Engineer: The target is the ribbon-helix-helix protein CopG domain-containing protein.

Target sequence: MKTKSIRIPKDMMDAIELVEKEERIEESTARRKLIRIGFETYTGNLYKQGKITLREAARLLNLSQIETMNLFLDLGIKGNLDASDVLVSLDRFVTK

Starting nanobody: EVQLVESGGGLVQAGGSLRLSCVASGINLESNSIAWYRQPPGNERDWVATINRDRTRYADSVKGRFTVSRDNAKNTLYLQMNSLEPEDTATYYCWDRLLNIWGQGTLVTVSS

Analyst: All structures and binding outcomes here are computed predictions, not experimental measurements.

Engineer: Numbering sequentially along each chain, what happens with threonine in place of Ser31 in the binder's CDR1 and serine in place of Arg97 in CDR3?

Analyst: The pair is predicted to be strongly deleterious. Ser31 rests against target Glu23 and hydrogen-bonds to Lys33 through the backbone, while Arg97 forms a salt bridge with target Glu40 and touches Leu63. Serine is too short and uncharged to replace that bridge, but the variant has no reliable modelled pose, and neither mutation can be singled out.

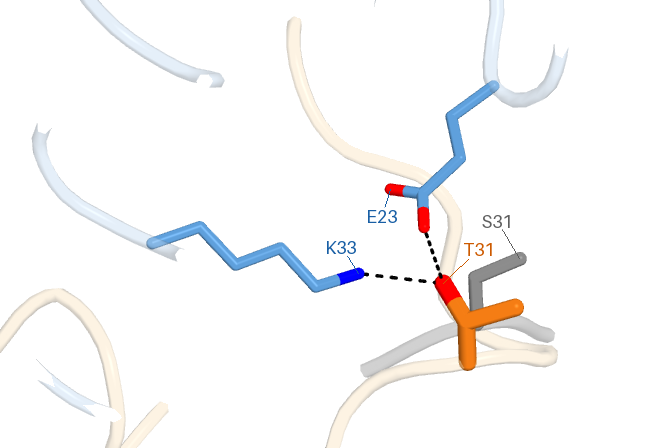
Threonine in place of Ser31 is shown near target Glu23 and Lys33, with the old side chain gray, the new one orange and target residues blue. Throughout, dashed lines are the polar contacts of just the one model drawn; only those that persist from model to model count as bonds in the text.

Engineer: What about isoleucine in place of Asn32 in CDR1?

Analyst: This too is predicted to be strongly deleterious. Asn32 hydrogen-bonds to target Lys33, which a hydrocarbon side chain cannot do. That is a plausible cause, though the variant cannot be placed on the target with confidence.

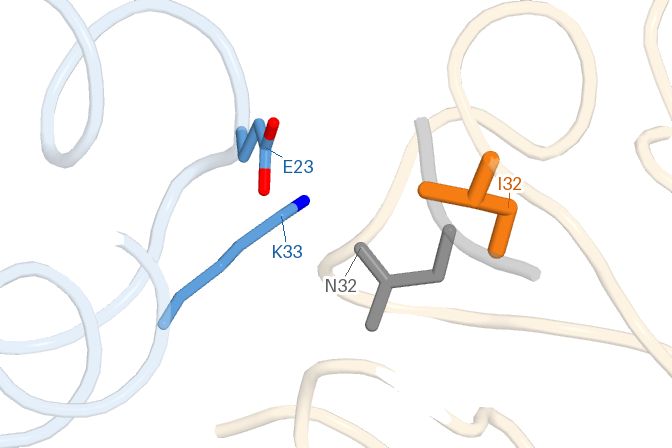
Isoleucine in place of Asn32 appears with target Glu23 and Lys33.

Engineer: And arginine in place of Asn28 with tyrosine in place of Ser31, both in CDR1?

Analyst: Together they are predicted to be beneficial, so this variant becomes the parent sequence on which mutations are built. Asn28 only grazes target Glu23 and Ile25, whereas Arg28 lies against Glu23, albeit near the target's positive Arg24. Tyr31 keeps serine's contacts. Larger side chains may cover the Glu23 patch better, but their separate contributions are unknown.

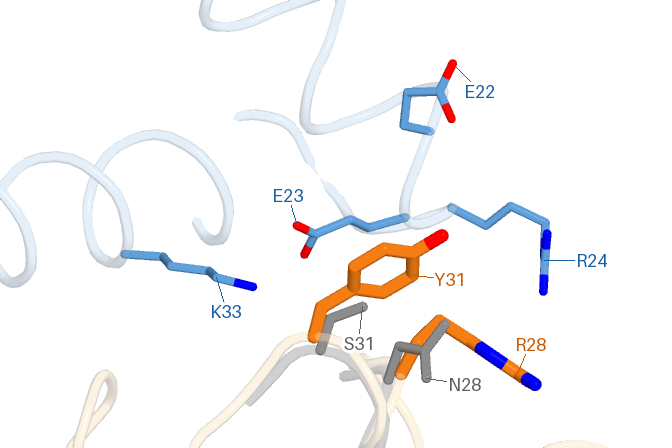
Tyrosine in place of Ser31 and arginine in place of Asn28 appear with target Glu22, Glu23, Arg24 and Lys33.

Engineer: How does glutamine in place of the binder's Asn32 fare?

Analyst: It is predicted to be beneficial and is carried forward. Both amides touch and hydrogen-bond to target Lys33, while binder Leu98 loses its contact with target Arg36. The longer glutamine may reach the lysine more comfortably, though the contacts alone don't explain the gain.

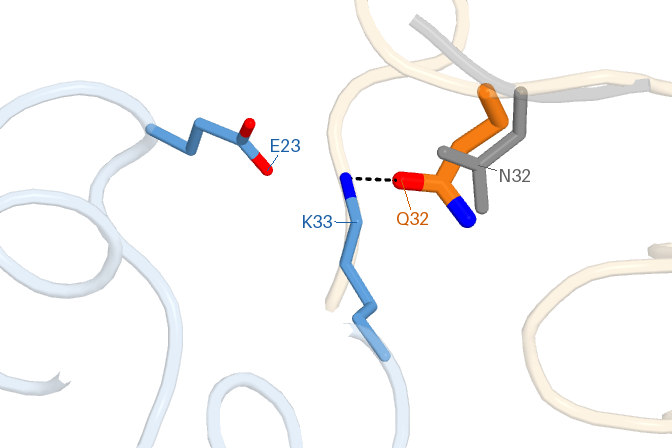
Glutamine in place of Asn32 is shown with target Glu23 and Lys33.

Engineer: In CDR3, what does tyrosine in place of Leu98 do?

Analyst: The mutation is predicted to be beneficial and joins the parent sequence. Like leucine, tyrosine sits against target Lys33 and Ile37. With the partners unchanged, I can only infer that its ring better fits the hydrocarbon surface they present.

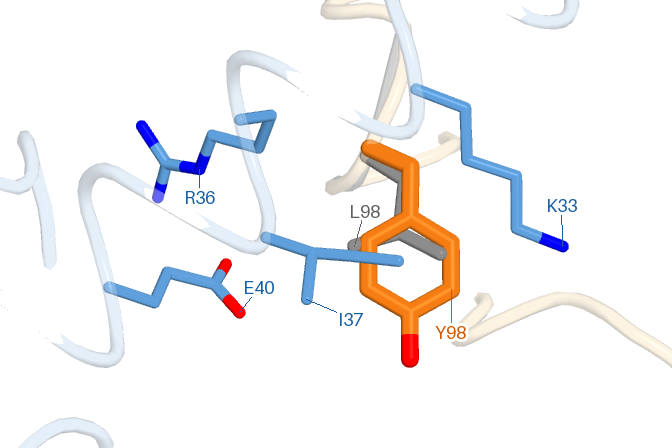
Tyrosine in place of Leu98 appears with target Lys33, Arg36, Ile37 and Glu40.

Engineer: What of leucine in place of Gln32 in CDR1, plus glutamine in place of Arg55 in CDR2?

Analyst: That variant is predicted to be strongly deleterious. Leu32 gives up the hold on target Lys33, and Gln55 merely brushes target Asp74, where arginine makes a salt bridge. Binder Tyr31 gains a hydrogen bond to target Glu22, apparently too little compensation. Either polar loss could be responsible.

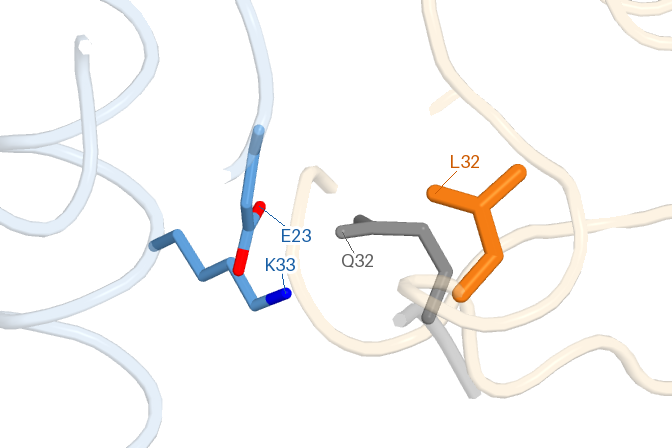
Leucine in place of Gln32 is shown with target Glu23 and Lys33.

Engineer: Suppose the binder has lysine in place of Arg28 and histidine in place of Arg97?

Analyst: The effect is predicted to be strongly deleterious. Lys28 stays near the like charge of target Arg24 and now touches it. His97 hydrogen-bonds to target Glu40 but lacks arginine's salt bridge and its contact with Leu63. I suspect the shorter, mostly uncharged histidine, although this variant doesn't isolate it.

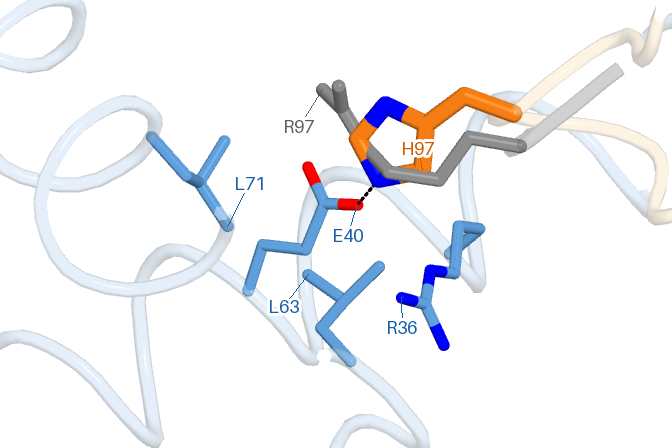
Histidine in place of Arg97 appears with target Arg36, Glu40, Leu63 and Leu71.

Engineer: And glutamate in place of Asp54 in CDR2?

Analyst: It is predicted to be neutral, so the parent sequence stands. Asp54 has no lasting contact with the target. The longer glutamate brings its negative charge near target Asp74, with no evident cost.

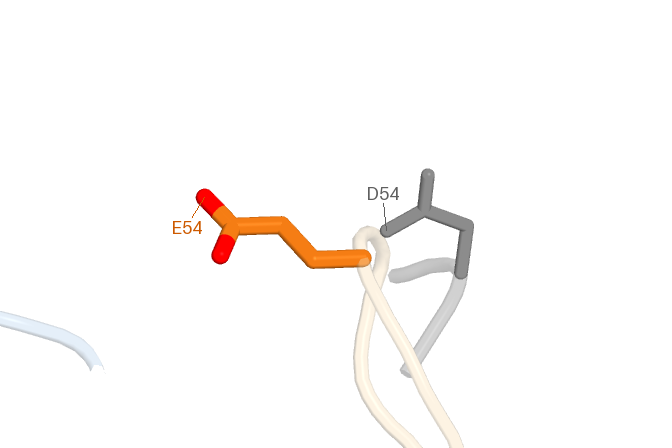
Glutamate in place of Asp54 is shown, with no target residue close enough to draw.

Engineer: What about glutamine in place of Asn100 in CDR3?

Analyst: This is also predicted to be neutral and is not kept. Asn100 doesn't consistently engage the target, while Gln100 hydrogen-bonds to Asn62 in a target loop. Such a bond may do little more than replace one to water.

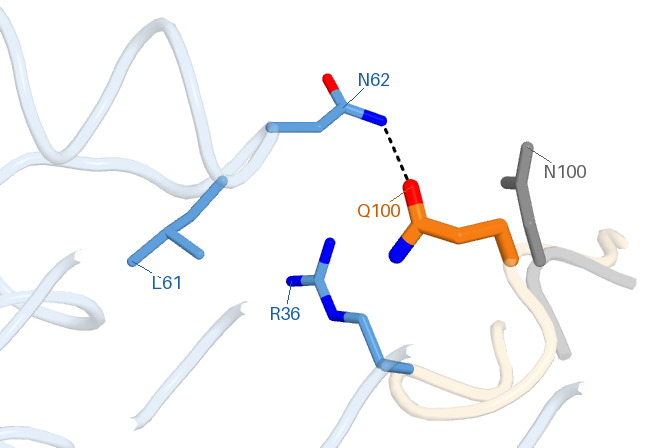
Glutamine in place of Asn100 appears with target Arg36, Leu61 and Asn62.

Engineer: How does the binder do with tyrosine in place of Gln32 and tryptophan in place of Tyr98?

Analyst: The combination is predicted to be deleterious. Tyr32 still touches target Lys33, but its hydrogen bond goes to Glu23. Trp98 retains target Lys33 and Ile37, adding contact with Arg36 and a hydrogen bond to Glu40. Binder Tyr31 also engages target Glu22. Losing the side-chain bond to Lys33, or accommodating the extra bulk, may outweigh these additions.

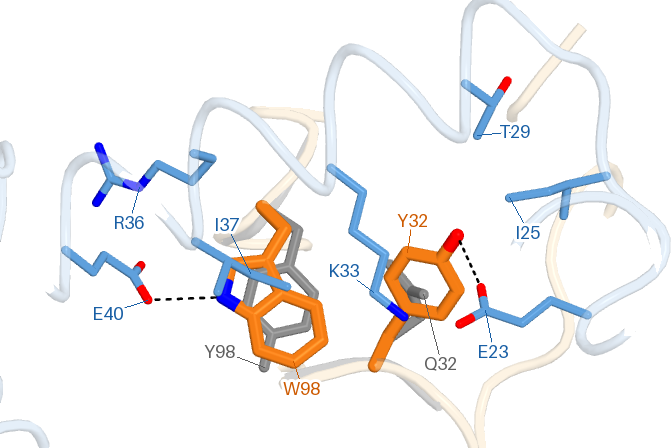
Tryptophan in place of Tyr98 and tyrosine in place of Gln32 appear with target Glu23, Ile25, Thr29, Lys33, Arg36, Ile37 and Glu40.

Engineer: And glutamine in place of Arg57 in CDR2, with glycine in place of Tyr98 in CDR3?

Analyst: They are predicted to be strongly deleterious. In the parent sequence, Arg57 lies along target Asn70 and forms a salt bridge with Asp74, while Tyr98 covers target Lys33 and Ile37. Removing the charge and the ring could weaken both patches, but there is no trustworthy pose to examine.

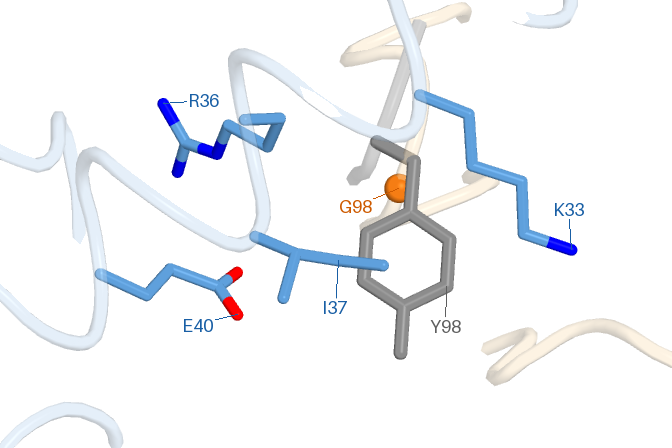
Glycine in place of Tyr98 is shown with target Lys33, Arg36, Ile37 and Glu40.

Engineer: Within CDR3, what about phenylalanine in place of Tyr98 and glutamate in place of Leu99?

Analyst: This variant is predicted to be strongly deleterious as well. Phe98 keeps tyrosine's partners. Glu99 gains a salt bridge to target Arg32 but loses leucine's packing against Thr29, Arg32 and Lys33, along with the backbone hydrogen bond to Arg32. Farther off, binder Tyr37 loses its hydrogen bond to target Glu67, and binder Arg97 leaves target Leu63. Trading nonpolar packing for charge seems the likelier cause, though phenylalanine may contribute.

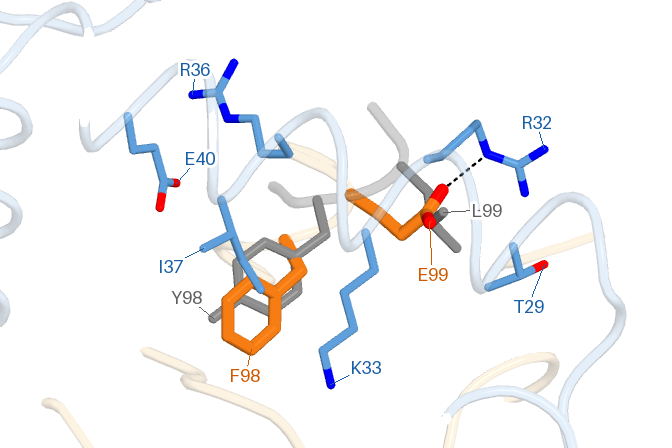
Phenylalanine in place of Tyr98 and glutamate in place of Leu99 appear with target Thr29, Arg32, Lys33, Arg36, Ile37 and Glu40.

Engineer: What does lysine in place of Arg55 do in CDR2?

Analyst: The swap is predicted to be neutral, and arginine stays. Either residue forms the salt bridge with target Asp74, suggesting that a long, positive side chain is enough here.

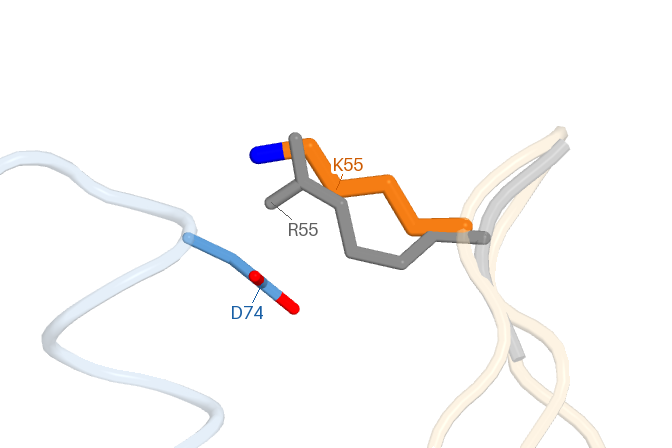
Lysine in place of Arg55 is shown with target Asp74.

Engineer: And leucine in place of Arg97 in CDR3?

Analyst: On its own, that is predicted to be strongly deleterious. Leucine still touches target Leu63 and removes the like-charge pairing with Arg36, but it loses both the packing and the salt bridge with Glu40. Added contacts, from binder Tyr37 to target Glu67 and binder Tyr98 to target Arg36, don't rescue it. An important Glu40 bridge would explain this and fit the serine and histidine variants too.

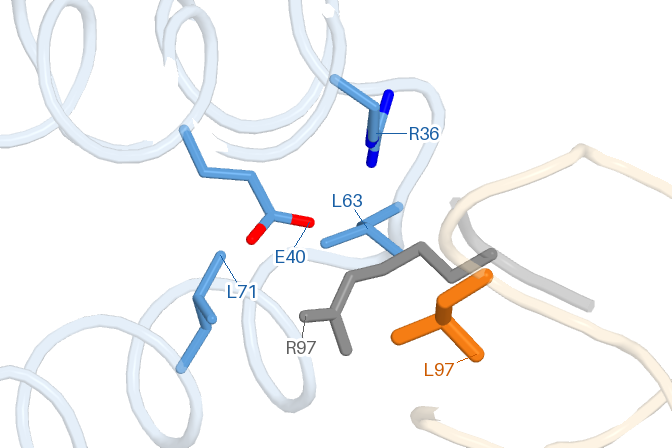
Leucine in place of Arg97 appears with target Arg36, Glu40, Leu63 and Leu71.

Engineer: How about aspartate in place of Ile101 in CDR3?

Analyst: It is predicted to be neutral, leaving the parent sequence unchanged. Isoleucine only skims target Arg32, whereas aspartate forms a salt bridge with it. The cost of stripping water from the charges may cancel their attraction.

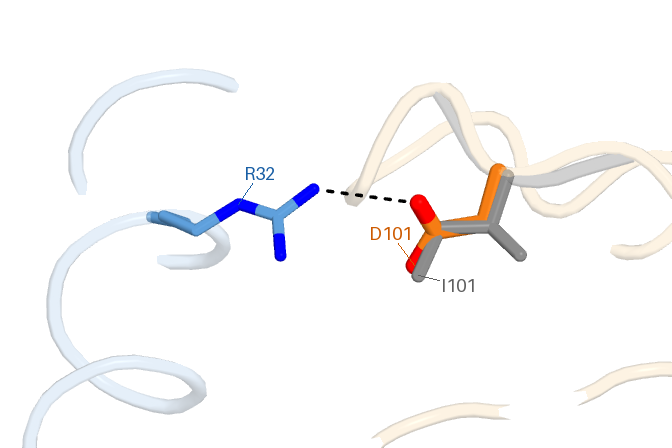
Aspartate in place of Ile101 is shown with target Arg32.

Engineer: What happens with alanine in place of Ser33 in CDR1 and lysine in place of Asp54 in CDR2?

Analyst: The pair is predicted to be beneficial, and both are kept. Neither serine nor alanine at 33 holds a target contact, and Lys54, replacing an unengaged aspartate, only just reaches target Asp74. Elsewhere, binder Asn52 gains a hydrogen bond to Asp74, and binder Tyr98 settles against target Arg36. A more positive CDR2 may sit better beside that acid, but alanine could also help by adjusting the loop.

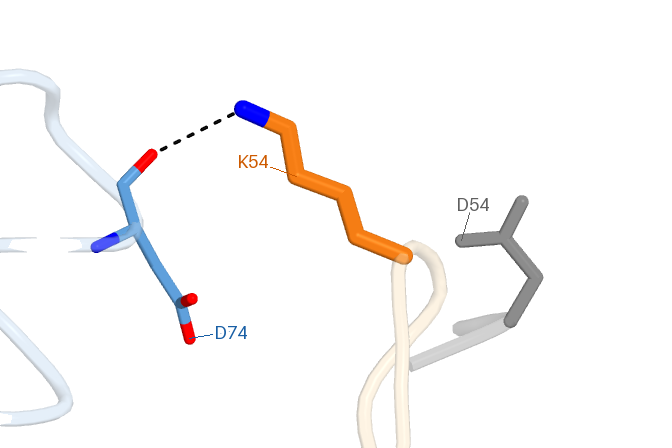
Lysine in place of Asp54 appears with target Asp74, with the old binder laid onto the new pose.

Engineer: And tyrosine in place of Asn52 in CDR2?

Analyst: That mutation is predicted to be deleterious. Asn52 hydrogen-bonds to target Asp74, while tyrosine finds no stable partner on the target. The lost bond may matter, but it also disappears in the favorable variant that introduces Tyr98, so the ring's bulk could be involved.

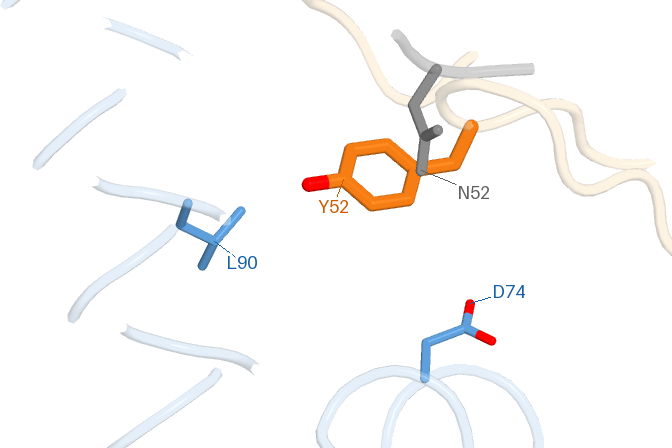
Tyrosine in place of Asn52 is shown with target Asp74 and Leu90.

Engineer: Which design comes out best overall?

Analyst: It is the variant carrying Arg28, Tyr31, Gln32, Ala33, Lys54 and Tyr98. Relative to the starting nanobody, these mutations together are predicted to be strongly beneficial, and the interface is modelled with confidence.

Final sequence: EVQLVESGGGLVQAGGSLRLSCVASGIRLEYQAIAWYRQPPGNERDWVATINRKRTRYADSVKGRFTVSRDNAKNTLYLQMNSLEPEDTATYYCWDRYLNIWGQGTLVTVSS

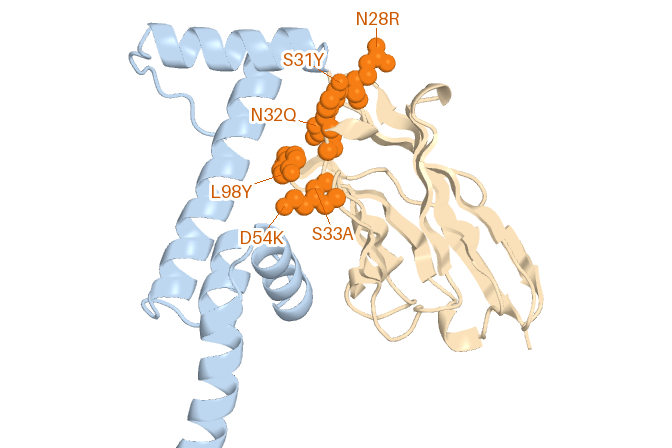
The whole final complex is shown with the target pale blue, the binder pale orange and side chains that differ from the start as orange spheres.

Engineer: So what does this target want from a binder?

Analyst: The predictions favor positive side chains facing the target's helical Glu40 and Asp74. Binder Arg97 serves Glu40, and every variant replacing it fares far worse. Asp74 is met by binder Arg57, arginine or lysine at 55, and the small amide of Asn52, with Lys54 nearby, favored in combination with Ala33.

Around target Lys33, they favor a hydrogen-bonding amide at binder position 32, glutamine over asparagine, surrounded by packing from binder Tyr98 and Leu99. Binder Arg28 and Tyr31 help as a pair near target Glu23 and Arg24. Binder Trp95 touches target Leu63, and the framework's Tyr37 and Trp47 cover the target's Ile66 and Glu67 patch, though no variant tests these positions.

The predictions argue against aliphatic residues at binder position 32, tyrosine at 52 and losing the charge at 97. From paired mutations only, they also disfavor neutralizing 55 or 57, glycine at 98 and an acid at 99. Extra polar contacts from 100 or 101 bring no predicted gain, so preserving the central salt bridges, the Lys33 hydrogen bond and the packing around it comes first.